The target was large ribosomal subunit protein bL21.

Target sequence: MYAVLKTGGKQYRVQEGDVIYVEKLDAEVDSTVELEEVLAVGTDAGIKVGAPVVAGAKVVAKVAAQGKAKKVIVFKYKAKKDYRRKNGHRQPYTKLVIEKIEA

Starting minibinder sequence: GAEDVRRIAAGINRVNEIIARLERVVAGMGSPRAERLIRELEAALMRIAEHYAAAIVRGGLTRRDVEELSRDIRRTFDRARRLVEEFRRQ

The predicted pose of the binder on its target:
Amino acid sequence: MYAVLKTGGKQYRVQEGDVIYVEKLDAEVDSTVELEEVLAVGTDAGIKVGAPVVAGAKVVAKVAAQGKAKKVIVFKYKAKKDYRRKNGHRQPYTKLVIEKIEA
Amino acid sequence: GAEDVRRIAAGINRVNEIIARLERVVAGMGSPRAERLIRELEAALMRIAEHYAAAIVRGGLTRRDVEELSRDIRRTFDRARRLVEEFRRQ
Repeated sequence: MYAVLKTGGKQYRVQEGDVIYVEKLDAEVDSTVELEEVLAVGTDAGIKVGAPVVAGAKVVAKVAAQGKAKKVIVFKYKAKKDYRRKNGHRQPYTKLVIEKIEA
Repeated sequence: GAEDVRRIAAGINRVNEIIARLERVVAGMGSPRAERLIRELEAALMRIAEHYAAAIVRGGLTRRDVEELSRDIRRTFDRARRLVEEFRRQ
């Protein structure tokens, strides 16, 4: 069983046990969150899509960490010249462990 | 708009249902041809579902999304329906 969930304007295809890094959620480390924007659910019997959300579906996940990703800076001649004026922006993220897909 | 989303979602779910019917019709035949055709239909359905989900994440279906999804849904559904009819005659 897998689910396609939407959070933070992005989609993630997940199975139970997966670890994903999503746009920051306002939740404490070690807490559990329920992600209800499930766009599709897939099983051995096939796929079901929502219009746009699959009614009654949710993904239960544990918050494993809150952090900021290190920015990968691509050096170009012009970008290298300007980098000292730009502080690297680290994207806040939430690390989730997918515990259960309820569909 | 919302009407287009409902219509496209219903179409995708209907394609899934007809493929499931084809699987039941060919269950136990042990036909490599039937297995290959079902995998092709499932792959087409997966691409359609991915296109749909990506559009929803971007904020909704454009006119081009609706046209392409509708065409792909109709094509895939019709192919699956014809195969159901073909294999039932066997």

All structures and outcomes here were computed rather than measured, with each effect taken from a comparison of interface scores between predicted complexes.

## Round 1: p.Arg21Glu and p.Ala54Ser

In the binder, Arg21 on helix 1 had no lasting contact with the target, and Ala54 on helix 2 only grazed target Gln11. With glutamate and serine in their places, the variant scored above the starting design and became the parent sequence.

Glu21 made no consistent contact either, but Ser54 formed a hydrogen bond to Gln11. Pairing a small hydroxyl with that glutamine seems the likelier source of the gain, although the two mutations were not tested separately.

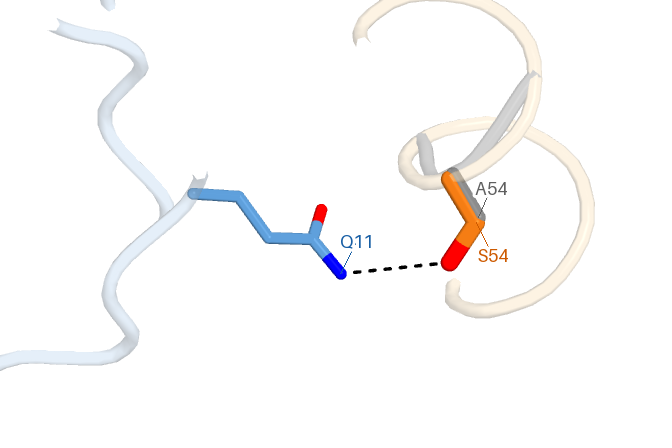
The binder's p.Ala54Ser beside target Gln11, with the old side chain in gray, the new one in orange and the target residue in blue. Throughout, dashed lines are the polar contacts of just the one model drawn; the description keeps to bonds found in a majority of the models.

## Round 2: p.Ile12Phe

Binder Ile12, on helix 1, rested against Val49 in a target strand. Phenylalanine here scored far below the parent sequence and was dropped.

The ring still met Val49, but the interface shifted around it. Binder Asn16 gained contact with target Ile47, and binder Met46 with target Tyr2 and Arg13. Meanwhile binder Ala9 left target Ala51, and the hydrogen bonds from binder Asn13 to the Val49 backbone and from binder Ser54 to target Gln11 disappeared. Making room for the ring probably cost more than the new packing returned.

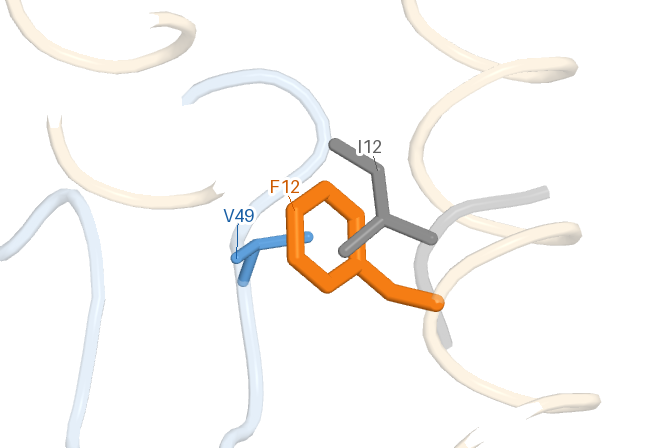
The p.Ile12Phe site with target Val49.

## Round 3: p.Val57Asp

Val57, on binder helix 2, lay against target Lys6, Lys10 and Gln11. Exchanging it for aspartate was predicted to be strongly deleterious, so valine stayed.

The binder could no longer be placed with confidence. A carboxylate near lysines looks attractive, but much of a lysine side chain is hydrocarbon, and valine may have been fitting against that nonpolar portion.

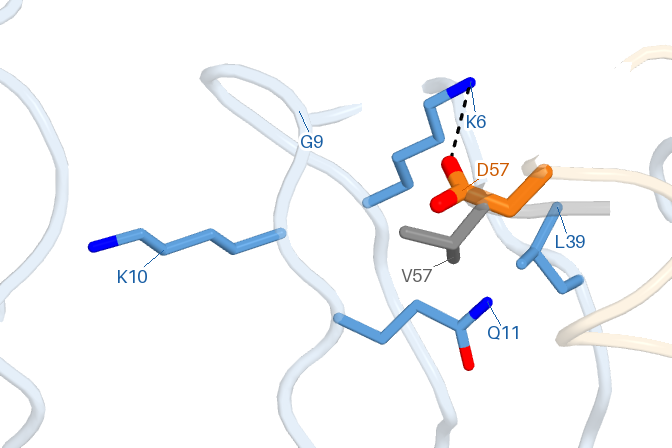
The p.Val57Asp site among target Lys6, Gly9, Lys10, Gln11 and Leu39.

## Round 4: p.Val57Trp

The same binder valine, with its contacts to target Lys6, Lys10 and Gln11, was changed to tryptophan. This variant scored far below the parent sequence and was set aside.

No reliable arrangement of the complex emerged. Hydrophobic character alone was apparently insufficient, and the indole was probably too large for the space valine occupied.

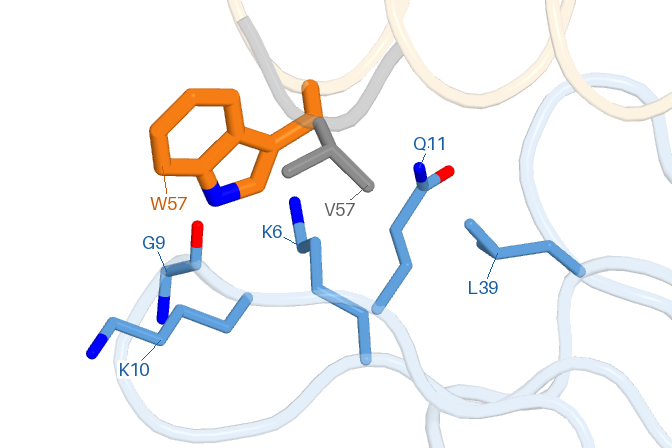
Target Lys6, Gly9, Lys10, Gln11 and Leu39 around p.Val57Trp.

## Round 5: p.Asn16Met and p.Tyr52Phe

Binder Asn16, on helix 1, touched target Gly46 and hydrogen-bonded to the backbone of target Ile47. Binder Tyr52, on helix 2, leaned on target Val49 and hydrogen-bonded to the backbone of target Gly50. Methionine and phenylalanine together were predicted to be highly deleterious, and neither was kept.

The binder's position became uncertain. Both mutations removed a polar group able to bond to the target backbone, a plausible cause, but this round could not divide the blame.

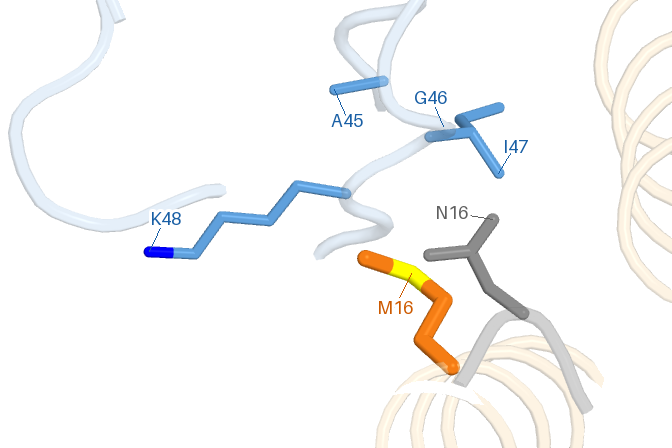
The p.Asn16Met site with target Ala45, Gly46, Ile47 and Lys48.

## Round 6: p.Asn16Ser

Binder Asn16, next to target Gly46 and bonded to the target Ile47 backbone, was shortened to serine. The mutation was predicted to be beneficial and joined Glu21 and Ser54 in the parent sequence.

Ser16 kept the backbone hydrogen bond and now sat against Ile47 instead of Gly46. A shorter polar side chain may have let helix 1 settle more comfortably along the strand while satisfying the same partner.

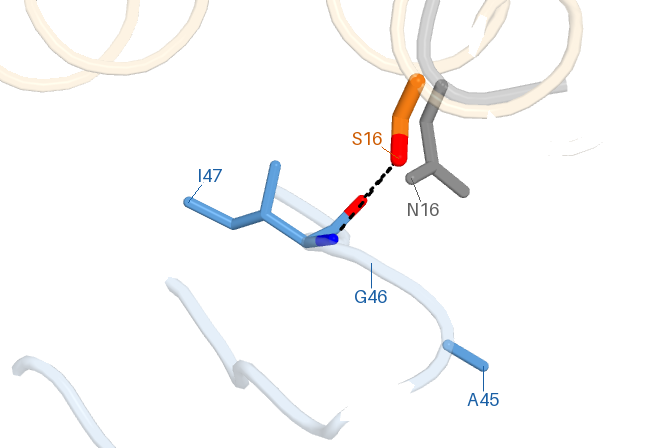
The p.Asn16Ser site beside target Ala45, Gly46 and Ile47.

## Round 7: p.Val57Leu

Leucine, one carbon larger, replaced binder Val57 against target Lys6, Lys10 and Gln11. It scored far below the parent sequence, which kept its valine.

Leu57 reached the same target residues, but the neighboring binder Ile56 lost its contact with target Leu39. The longer side chain may have propped this part of helix 2 away from the surface.

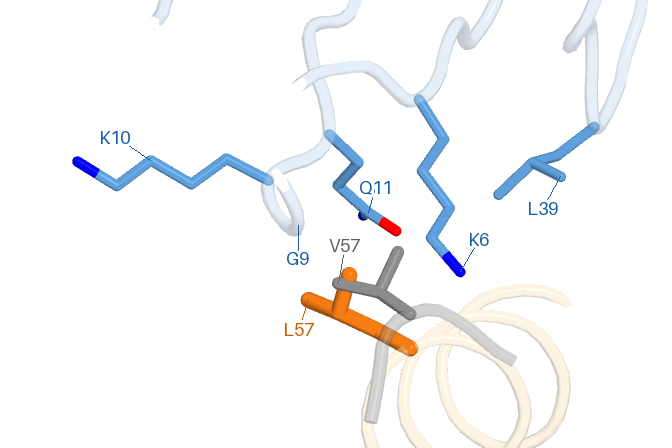
The p.Val57Leu site with target Lys6, Gly9, Lys10, Gln11 and Leu39.

## Round 8: p.Asn13Tyr and p.Met46Phe

On binder helix 1, Asn13 lay along target Lys48 and hydrogen-bonded to the backbone of target Val49. On helix 2, Met46 just brushed target Tyr2. Introducing tyrosine and phenylalanine, respectively, was predicted to be strongly deleterious, and the pair was discarded.

The modelled complex was too uncertain for its contacts to be read. Loss of the asparagine's hydrogen bond was a reasonable suspect, though the ring at position 46 could also have contributed.

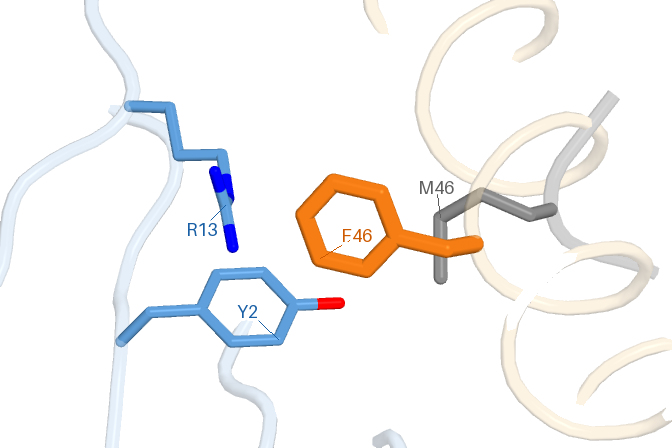
The p.Met46Phe site near target Tyr2 and Arg13.

## Round 9: p.Ala9Gln and p.Ser16Tyr

Two small residues on binder helix 1 were enlarged. Ala9, which touched target Ala51, became glutamine, and Ser16, which contacted target Ile47 and bonded to its backbone, became tyrosine. The result scored far below the parent sequence and went no further.

There was no trustworthy placement of the binder. This face of the helix probably ran too close to the target for one or both of the larger side chains.

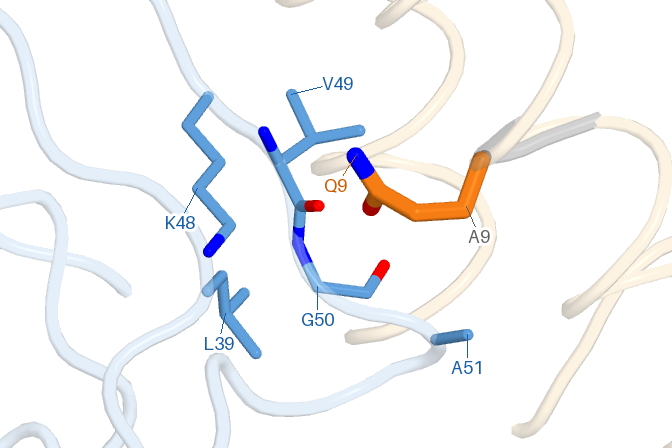
The p.Ala9Gln site, with the variant laid onto the parent sequence's pose, beside target Leu39, Lys48, Val49, Gly50 and Ala51.

## Round 10: p.Asn13Val

Binder Asn13, the partner of target Lys48 and the Val49 backbone, was mutated on its own to valine. The change was predicted to be severely deleterious, and asparagine was retained.

The prediction did not settle on a convincing complex. Valine is close to asparagine in size but has no side-chain hydrogen-bonding group, which pointed to the missing amide as the likely problem.

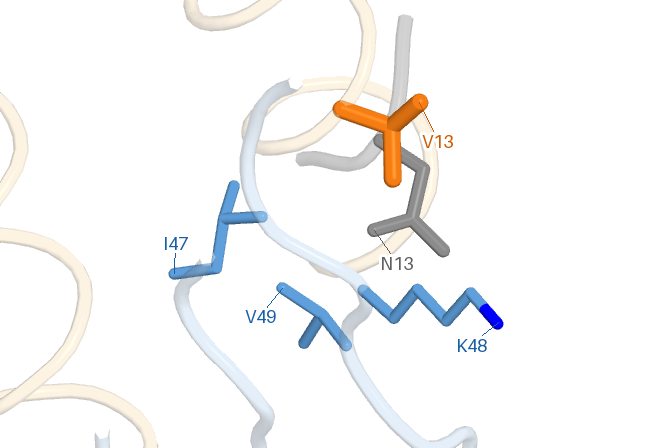
Target Ile47, Lys48 and Val49 beside p.Asn13Val.

## Round 11: p.Val5Phe and p.Ile56Trp

Binder Val5, on helix 1, contacted Ala51 and Pro52 in a target loop, while binder Ile56, on helix 2, contacted target Leu39 and the same proline. With phenylalanine and tryptophan at these positions, the variant scored far below the parent sequence and was rejected.

Its docking was unresolved. Since both residues converged on Pro52, there may have been little room for aromatic rings, but either mutation could have been responsible.

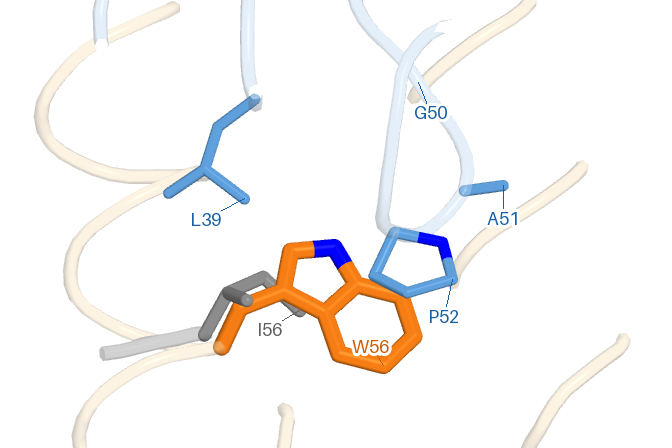
The p.Ile56Trp site with target Leu39, Gly50, Ala51 and Pro52.

## Round 12: p.Val5Tyr and p.Ile12Tyr

Tyrosines replaced binder Val5, against target Ala51 and Pro52, and binder Ile12, against target Val49. The combination was predicted to be highly deleterious, leaving the parent sequence unchanged.

No dependable interface was obtained. Crowding at position 12 would agree with the phenylalanine result in round 2, so this pair said little about position 5 itself.

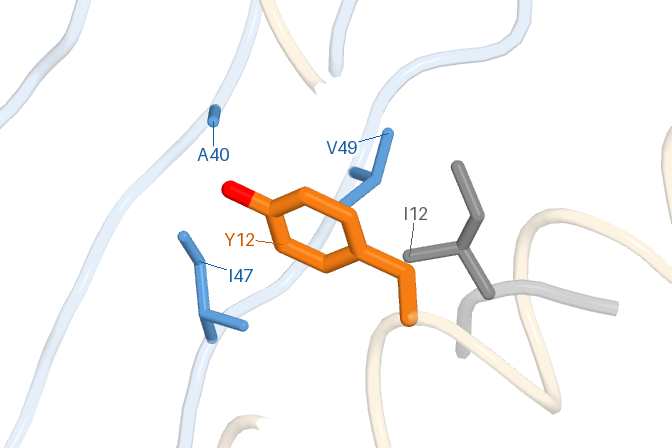
The p.Ile12Tyr site among target Ala40, Ile47 and Val49.

## Round 13: p.Asn13Phe

Phenylalanine took the place of binder Asn13 alongside target Lys48 and the Val49 backbone. It scored far below the parent sequence and was not adopted.

The binder had no well-defined position. An aromatic ring can lie along a lysine side chain, but any such packing apparently could not substitute for the asparagine's backbone hydrogen bond.

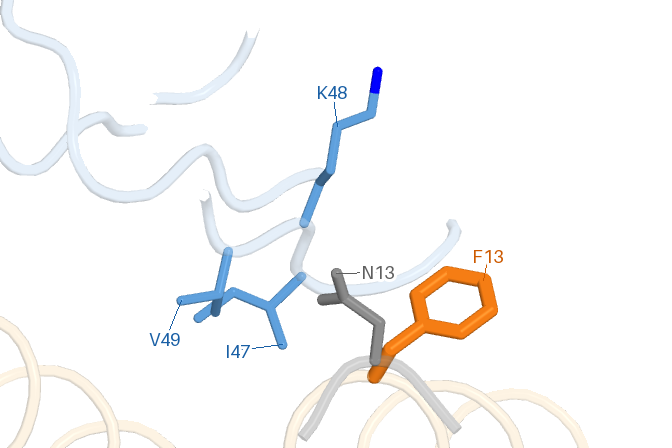
The p.Asn13Phe site with target Ile47, Lys48 and Val49.

## Round 14: p.Asn13Ile

Binder Asn13, which touched target Lys48 and bonded to target Val49, was changed to isoleucine. This mutation was predicted to be strongly deleterious and was left out.

Confidence in the complex was lost, as it had been with valine. A nonpolar side chain here would presumably cover a polar backbone group without giving it a partner.

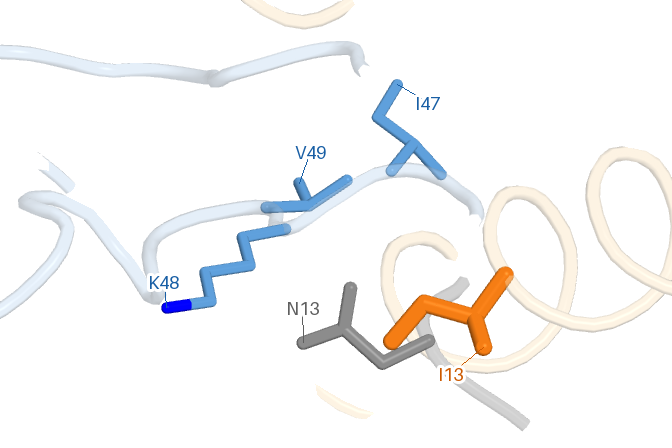
Target Ile47, Lys48 and Val49 around p.Asn13Ile.

## Round 15: p.Ser16Phe and p.Ser54Tyr

Binder Ser16 touched target Ile47 and bonded to its backbone, whereas binder Ser54 made only glancing contact with target Gln11 in this parent's model. Changing them to phenylalanine and tyrosine gave a variant that scored far below the parent sequence, so both serines remained.

The chains could not be docked with any assurance. As in round 9, a ring at position 16 removed the serine hydroxyl and added bulk, a possible explanation, although a second mutation was present both times.

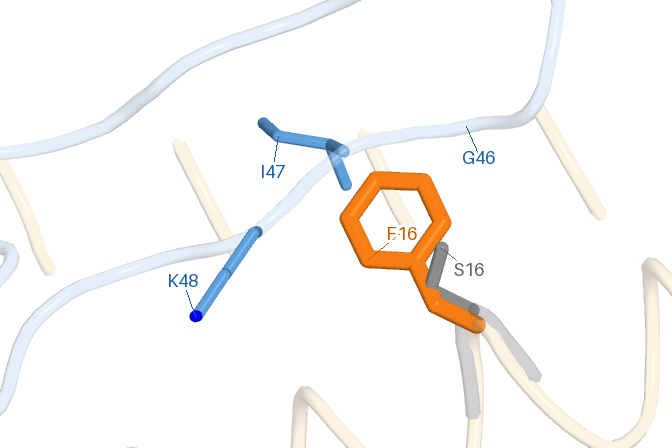
The p.Ser16Phe site, with the variant laid onto the parent sequence's pose, beside target Gly46, Ile47 and Lys48.

## Round 16: p.Asn13Tyr

Tyrosine replaced binder Asn13 at target Lys48 and Val49, this time with binder Met46 intact. It was predicted to be severely deleterious and was not carried forward.

Again no credible complex formed, so this mutation was sufficient to reproduce the loss in round 8. Tyrosine can hydrogen-bond, but its hydroxyl probably lay too far from the helix to stand in for the amide.

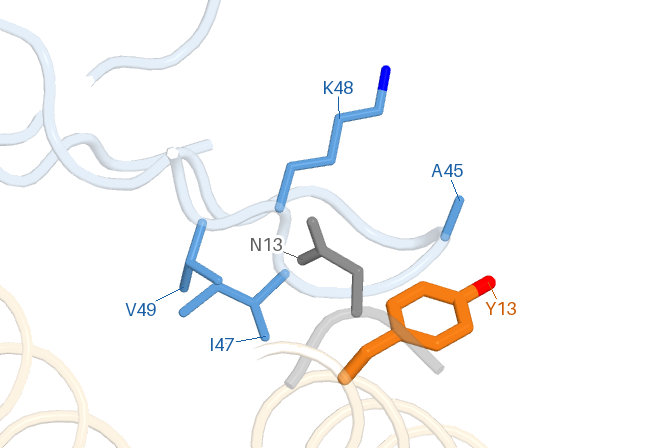
The p.Asn13Tyr site with target Ala45, Ile47, Lys48 and Val49.

## Round 17: p.Val57Ile

Binder Val57, against target Lys6, Lys10 and Gln11, became isoleucine, which keeps the beta branch and adds a carbon. The variant scored far below the parent sequence, and valine stayed.

Ile57 still touched Lys6 and Gln11 but exchanged Lys10 for target Leu39. That modest shift does not readily explain so large a drop, though together with the other substitutions it suggested a site closely matched to valine's shape.

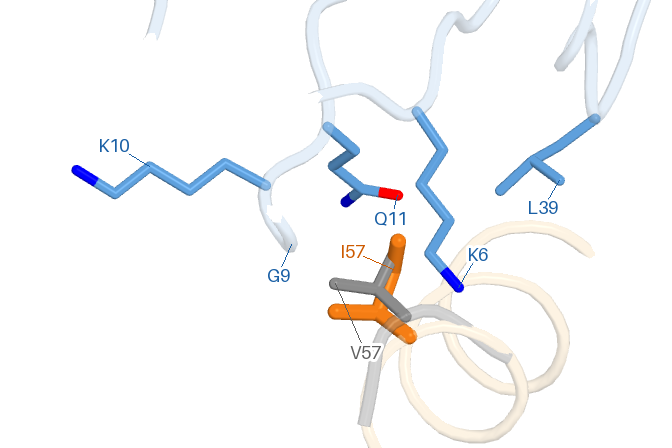
The p.Val57Ile site among target Lys6, Gly9, Lys10, Gln11 and Leu39.

## Round 18: p.Ala53Thr

Ala53, on binder helix 2, scarcely reached target Gln11 and Leu39. Threonine here scored above the parent sequence and was incorporated into it.

Thr53 hydrogen-bonded to Gln11 and nestled against Leu39, while binder Met46 gained contact with target Ile47. Threonine carries both a hydroxyl and a methyl group, which probably suited a gap with one polar and one nonpolar wall.

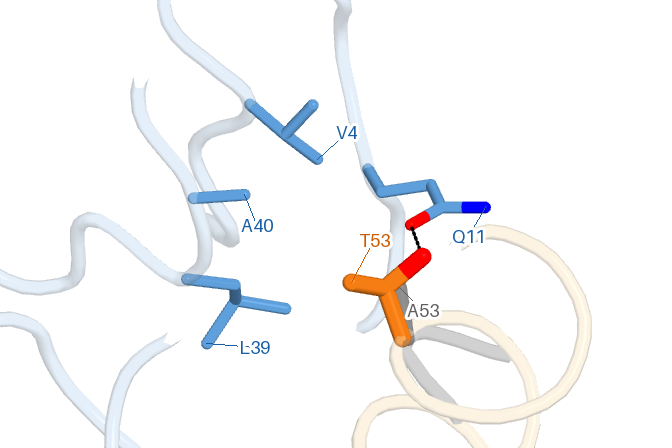
The p.Ala53Thr site with target Val4, Gln11, Leu39 and Ala40.

## Round 19: p.Tyr52Phe

Binder Tyr52, which lay on target Val49 and bonded to the backbone of target Gly50, was changed to phenylalanine on its own. The mutation was predicted to be strongly deleterious, and tyrosine was kept.

Removing just the hydroxyl left the binder without a reliable placement, suggesting that the bond to Gly50 was an important anchor. This could also account for round 5, leaving the effect of p.Asn16Met unknown.

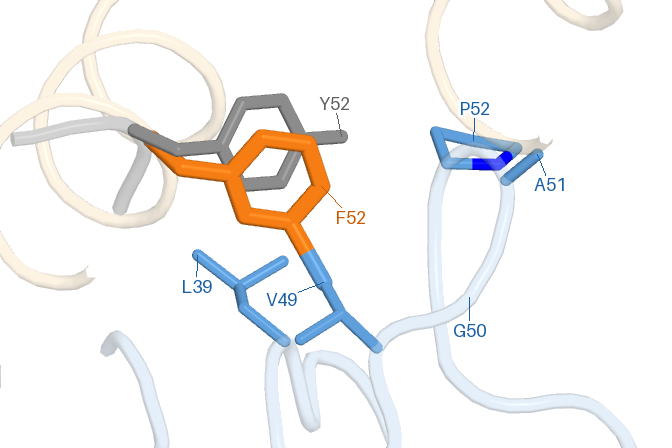
The p.Tyr52Phe site beside target Leu39, Val49, Gly50, Ala51 and Pro52.

## The final design

The best design was that of round 18, carrying p.Asn16Ser, p.Arg21Glu, p.Ala53Thr and p.Ala54Ser. It scored far above the starting design, and its interface was predicted with confidence.

Final sequence: GAEDVRRIAAGINRVSEIIAELERVVAGMGSPRAERLIRELEAALMRIAEHYTSAIVRGGLTRRDVEELSRDIRRTFDRARRLVEEFRRQ

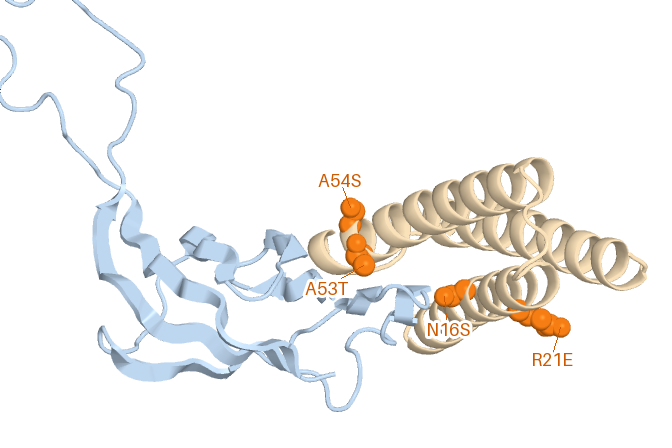
The whole final complex, with the target in pale blue, the binder in pale orange and the side chains that differ from the start as orange spheres.

## What this target wants from a binder

The predictions favored a binder that hydrogen-bonded to the target backbone from Ile47 to Gly50. Binder Ser16 bonded to Ile47, binder Asn13 to Val49 and binder Tyr52 to Gly50. Asparagine was preferred to every replacement tried at position 13, position 52 needed its hydroxyl, and serine surpassed asparagine at position 16.

Around those bonds, the favored packing was aliphatic. Binder Val5 and Ala9 met the target loop at Ala51, binder Ile12 covered target Val49, binder Leu45 and Met46 covered target Ile47, and binder Ile56 lay against target Leu39 and Pro52. Binder position 57, facing target Lys6, Lys10 and Gln11, strongly preferred valine even to leucine or isoleucine. Small hydroxyl-bearing residues at binder positions 53 and 54 suited target Gln11, with the clearer evidence for Thr53.

The predictions argued against removing the backbone-bonding groups and against adding charge or bulk at position 57. Every variant that introduced an aromatic ring scored far below its parent sequence, although only at positions 12, 13 and 57 was that effect isolated. They favored small changes that preserved the existing fit and kept or added a hydrogen bond.